# Recognizing a Strand Surface on a Vibrio Integrase

A surface that mixes hydrophobic and charged groups poses a double problem: a partner must cover the nonpolar atoms without stranding the polar ones away from water. The DNA-binding domain of a Vibrio integrase presented such a site, built from strands and loops, to a helical minibinder of 87 residues. Nothing was measured at the bench; all structures and effects on binding were computed predictions.

Target sequence: MAITQKEIVGLKPKSSAYYVWDDDRTKGSGRLGVKVFTSGNKGFVFRYYRQSKRLFIQLGRFPALSLVDARKEAHKLGLMLKQGLDPEGSPQLA

Starting binder: SKIREILRRSLRSKYSFGWFLDDLEEHVDEGISEEERRLILSRIRSYVEKYRNKMSEEKLRRILYYIEAGERGEDLKEVLRELIKVQ

This is the structural model for those sequences.
């Protein structure tokens, strides 16, 4: 399901942190999500898999980073994954 | 442990201070060693020193108060919650 800004604003904290995932258009190339902390703070993450490990990149705090910009960054990171690059900004180690 | 992962990732990536605190607060009630407690508080002090010149005197005093509470052995989850509020 595609998330909206209104939905993000309305997400309530729970007893533990949780995630709400945006649409997965890249199937296995990474996915944008919103992490909701127990504090009520929210941030965008990019979830991806590398060598069978599930990994997360912090994109930025909501609302300082907008949903539109978070999607642009997730798209950029997804393209890096398709090219075999490490989305953490470092060249893949030999 | 998840705490060790958070500490390791913060060295390799550029965590915001607030995000780092939120990540830690999420996991400290799962149990932490005294060594992990010490590493957490030391890392928080390092962030404070890096950004000291961008804080009001009042904000800095509040942050140091809670760091010192954690160092005395007070509940780390509550310390983290208070630090998050200062942000």

At the outset, the binder's second helix laid W19 across the target's F37, G43, F44, V45, Q58, G60 and R61, while its acidic D22, D23, E25 and E26 met nearby polar groups. Each round made one or more swaps in the parent, the best design up to then, and was judged against it.

## The second helix and its flanks

Round 1 introduced D23E, which was predicted to stabilize the complex. The aspartate in helix 2 had formed a salt bridge with target K35 and a hydrogen bond with target Q58. Glutamate kept both and also lay against target F37, suggesting that its extra methylene added nonpolar contact without sacrificing charge pairing. Binder R12 also gained a salt bridge to target E88. This variant became the parent.

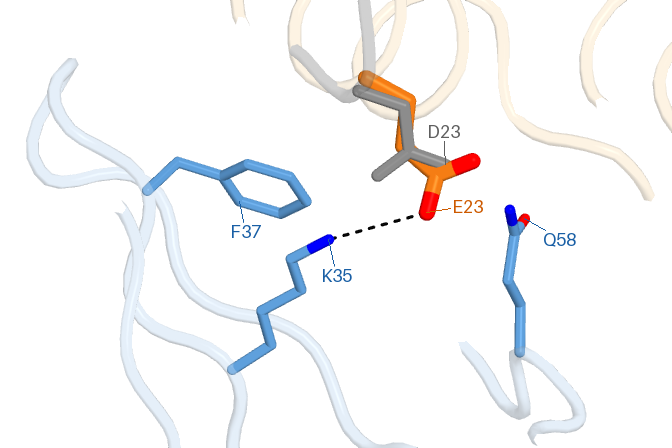
D23E is shown with target K35, F37 and Q58, the old side chain in gray, the new one in orange and target residues in blue. Only one of the repeated predictions is pictured each time, with dashes for its possible hydrogen bonds; a bond that most other predictions lack is treated as absent in the text.

With Y15S/I84H in round 2, predicted binding was greatly reduced. The binder's loop residue Y15 had rested on target Q58 and hydrogen-bonded to it, while I84 in helix 5 had only grazed target S39 and N41. Serine lacks tyrosine's ring and reach, but the variant could not be placed reliably, and neither swap could be singled out.

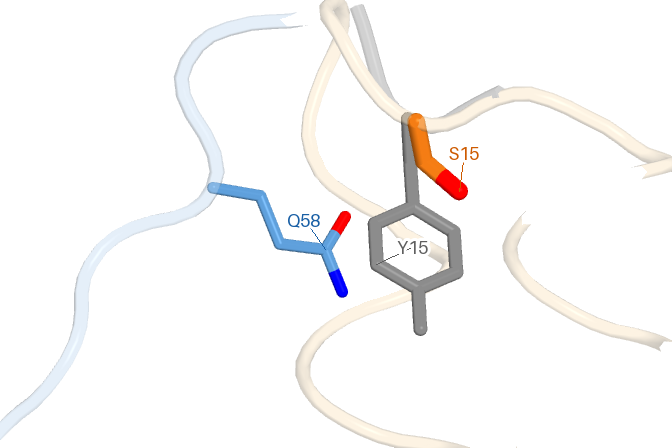
Y15S is shown beside target Q58.

Round 3, W19F/E26Y, was predicted to be severely damaging. In the parent, W19 had spanned the strands around target F37 and V45, and E26 had paired with target K35. No dependable complex emerged afterward. A smaller ring probably covered less surface, and tyrosine lacked the charge to complement lysine; either loss could have mattered.

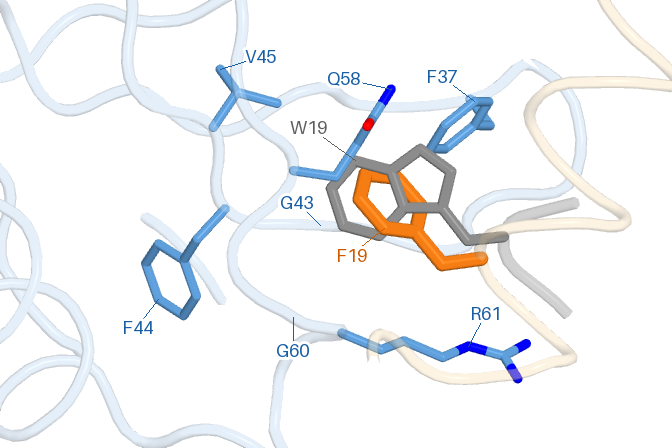
W19F is shown among target F37, G43, F44, V45, Q58, G60 and R61.

The Y15N/G18Y pair of round 4 was predicted to diminish binding. N15 left target Q58 for target R61 and A94, hydrogen-bonding to the latter's backbone. In helix 2, the backbone of G18 had hydrogen-bonded to target R61, whereas Y18 merely brushed that residue. Salt bridges from binder D22 to target R61 and binder R12 to target E88 also disappeared. Added bulk may have disturbed the arginine, although the swaps were not separated.

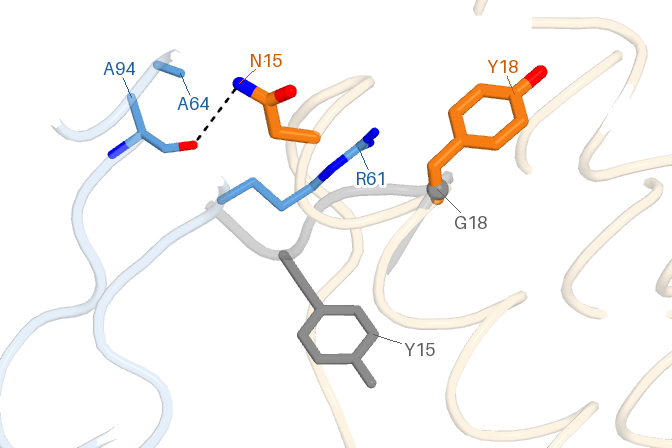
Y15N/G18Y is shown with target R61, A64 and A94, the old binder overlaid on the new pose.

In round 5, G18L/W19D was predicted to destabilize the complex greatly. The parent's G18 link to target R61 and its broad W19 contact gave way to an uncertain arrangement. Aspartate would have put a small, charged group on largely nonpolar surface, probably at a high desolvation cost, and leucine might have crowded the space beside the arginine.

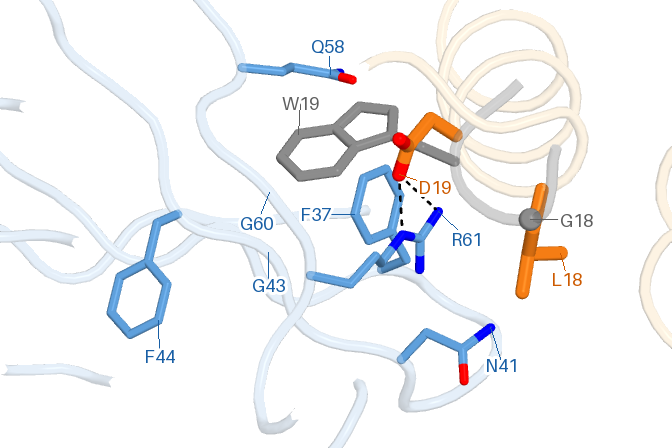
G18L/W19D is shown with target F37, N41, G43, F44, Q58, G60 and R61.

Predicted binding was reduced by R9Y/D22V in round 6. Y9 in helix 1 leaned on target Q58, which arginine had scarcely reached. V22 touched target F37 and N41 but could not reproduce the aspartate's hydrogen bonds to target S39 and N41 or its salt bridge to target R61. The binder shifted: its E26 gained contacts with target F37 and T38, while Y15 and E23 lost contacts with target Q58, and E25 lost its bond to target T38. Removing the D22 polar network was a plausible, though unisolated, cause.

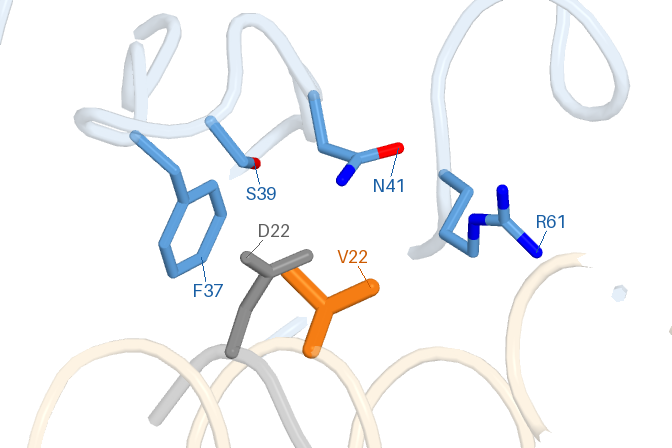
D22V is shown with target F37, S39, N41 and R61.

Round 7 made the single swap E26K, and predicted binding was sharply reduced. The glutamate in helix 2 had formed a salt bridge with target K35; the lysine variant found no trustworthy placement. The reversal probably turned an attraction into a repulsion.

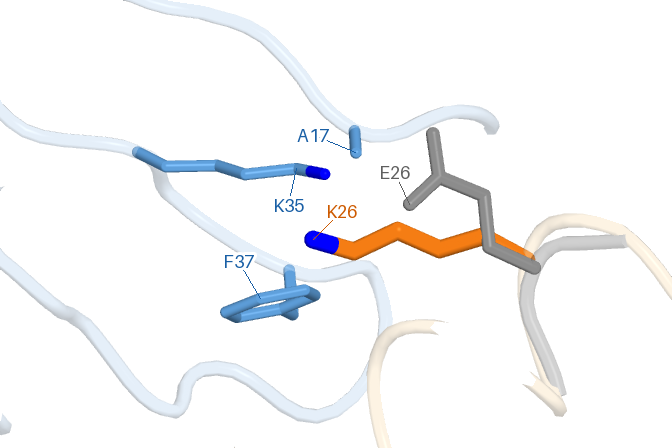
E26K is shown with target A17, K35 and F37, the variant overlaid on the parent's pose.

## Facing the target's T38 to N41 turn

I84M, in round 8, was predicted to be highly damaging. The isoleucine in helix 5 had only skimmed target S39 and N41, yet methionine left the complex poorly defined. So faint a contact did not explain the loss; the branched side chain may have supported the binder's own packing.

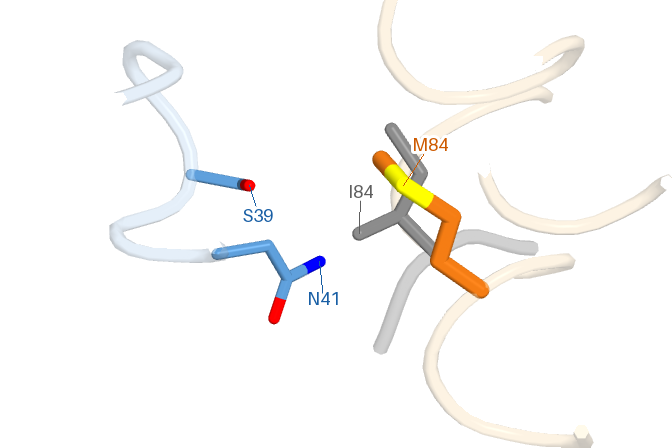
I84M is shown near target S39 and N41.

Round 9 combined R12W/D22N and was predicted to diminish binding steeply. R12 in helix 1 had paired with target E88, and D22 had engaged target F37, S39, N41 and R61. The variant yielded no reliable geometry. Asparagine can still hydrogen-bond, but each swap removed a paired charge, and either could have been responsible.

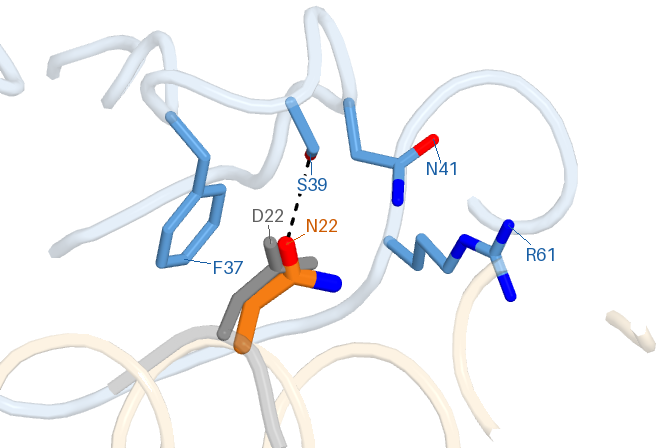
D22N is shown with target F37, S39, N41 and R61.

In round 10, E25L/E30P was predicted to be advantageous. L25 gave up the glutamate's hydrogen bond to target T38 for a glancing touch, and loop position 30 made no lasting target contact before or after. Binder R9 replaced R12 as the partner of target E88, and binder E23 lost its hydrogen bond to target Q58. These contacts offered no clear explanation, although leucine favors helices and proline can stiffen loops. Both swaps were carried forward.

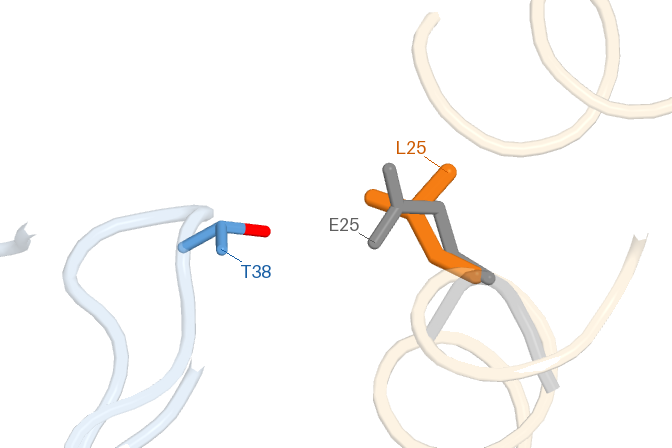
E25L is shown beside target T38.

## The rim and the scaffold behind it

E74A, the swap of round 11, was predicted to destabilize the complex. Neither side chain at this loop position held the target steadily, but binder R9 lost its salt bridge to target E88. The effect was presumably indirect.

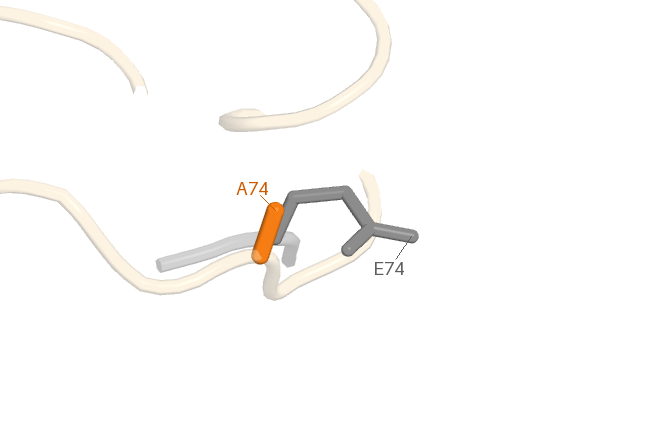
E74A is shown with no target residue close enough to draw.

Round 12 brought Y47L, which reduced predicted binding. This helix 3 position lacked steady target contact in both forms, while target E88 switched from binder R9 back to R12. The smaller side chain may have altered helix packing, but the contacts did not establish a cause.

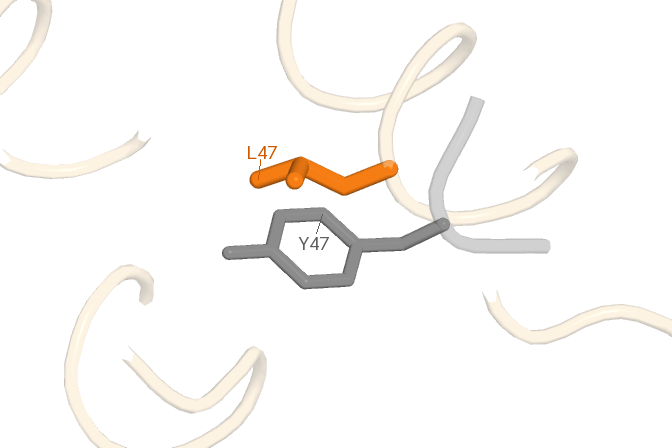
Y47L is shown, the target lying too far away to appear.

The reversion L25E in round 13 was predicted to diminish binding. Glutamate recovered the hydrogen bond to target T38, which leucine had hardly touched, while binder R9 lost target E88. Because P30 remained, this round isolated a preference for leucine in that background. An exposed hydrogen bond, competing with water, may have been worth less than leucine's support of the helix.

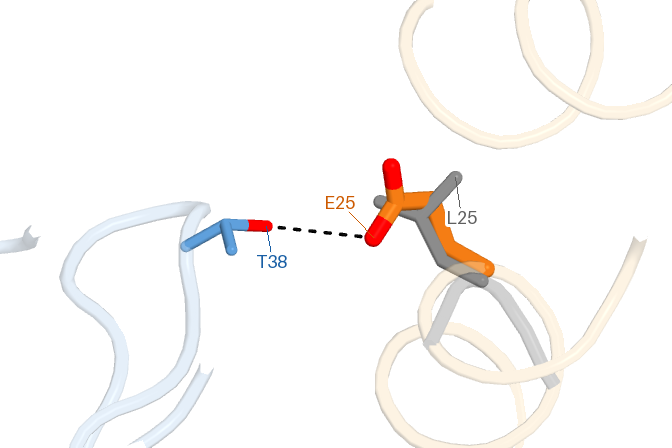
L25E is shown beside target T38.

In round 14, K14Y was predicted to destabilize the complex strongly. The loop lysine had lightly touched target Q58 and E88, whereas tyrosine kept no persistent contact. Target E88 exchanged binder R9 for R12, and binder E23 regained its hydrogen bond to target Q58. Positive charge near that target glutamate may have mattered more than the slight contact implied.

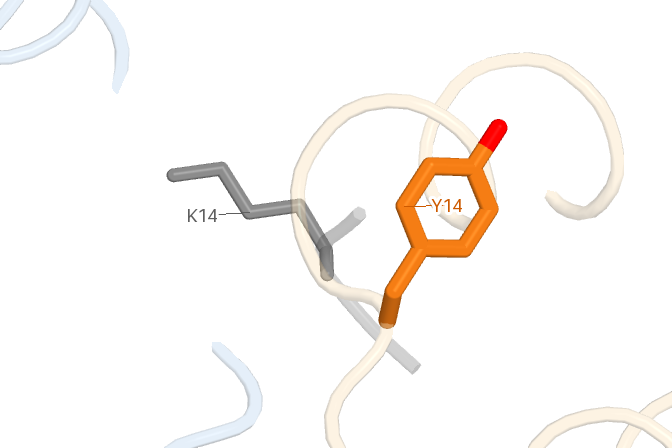
K14Y is shown with the old binder overlaid on the new pose and no target residue near enough to draw.

Round 15, E23S/L25M, was predicted to be damaging. Serine lost the salt bridge to target K35 and most of the contact with target F37, while methionine, like leucine, only grazed target T38. This pointed toward position 23, consistent with round 1, without excluding a contribution from M25.

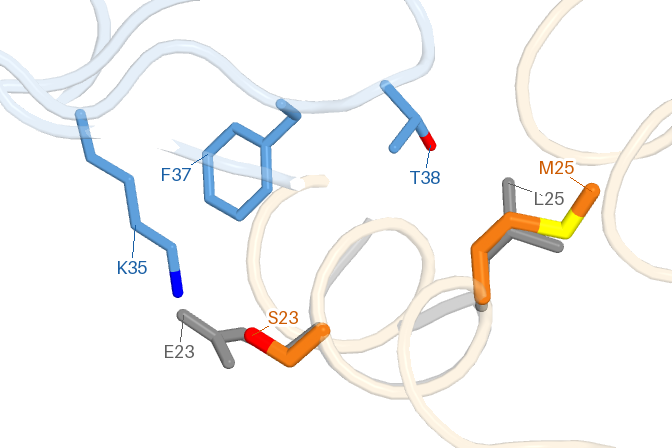
E23S/L25M is shown with target K35, F37 and T38.

L24M/E34P, in round 16, was predicted to boost binding. Neither position 24 in helix 2 nor position 34 in helix 3 steadily touched the target, before or after. New packing nevertheless appeared between binder K14, D22 and E26 and target E88, N41 and T38, respectively. The swaps may have adjusted how the helices sat, though their separate roles remained unknown. Both were retained.

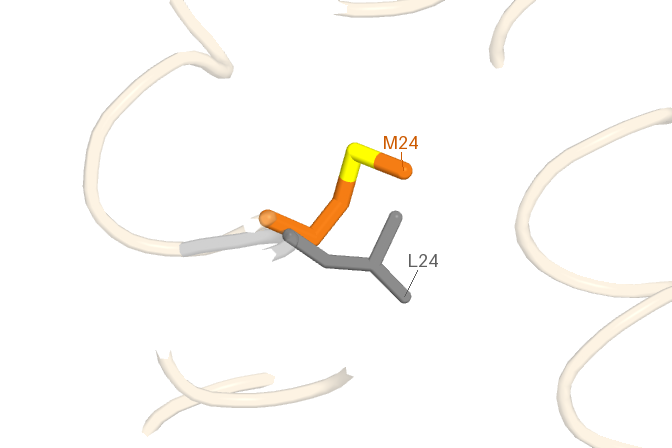
L24M is shown without target residues, none being close enough.

## The interface as a whole

The best design carried D23E/L24M/E25L/E30P/E34P. Its predicted binding was greatly improved over the start, and its interface was modelled with confidence.

Final binder: SKIREILRRSLRSKYSFGWFLDEMLEHVDPGISPEERRLILSRIRSYVEKYRNKMSEEKLRRILYYIEAGERGEDLKEVLRELIKVQ

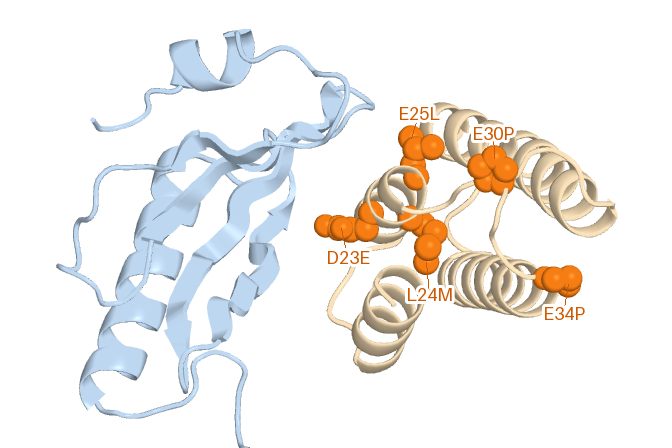
The final complex is shown with the target in pale blue, the binder in pale orange and side chains that differ from the start as orange spheres.

The predictions favored a broad aromatic side chain ringed by carboxylates. Binder W19 covered the strands, D22 engaged target S39, N41 and R61, and E23 reached both target K35 and F37. Binder E26 ended against target A17, F37 and T38, no longer paired with target K35. Alongside them, binder G18 offered its backbone to target R61, Y15 rested on target Q58, and the positive R9 and K14 met target E88. Support for binder positions 9, 15, 18, 19 and 22 came only from contacts and paired swaps.

Beyond that center, the predictions favored keeping the binder's L25, Y47, E74 and I84, despite their slight or absent contacts. They disfavored lysine at 26, tyrosine at 14, and variants that shrank W19 or Y15, enlarged G18 or neutralized the acids at 22, 23 and 26.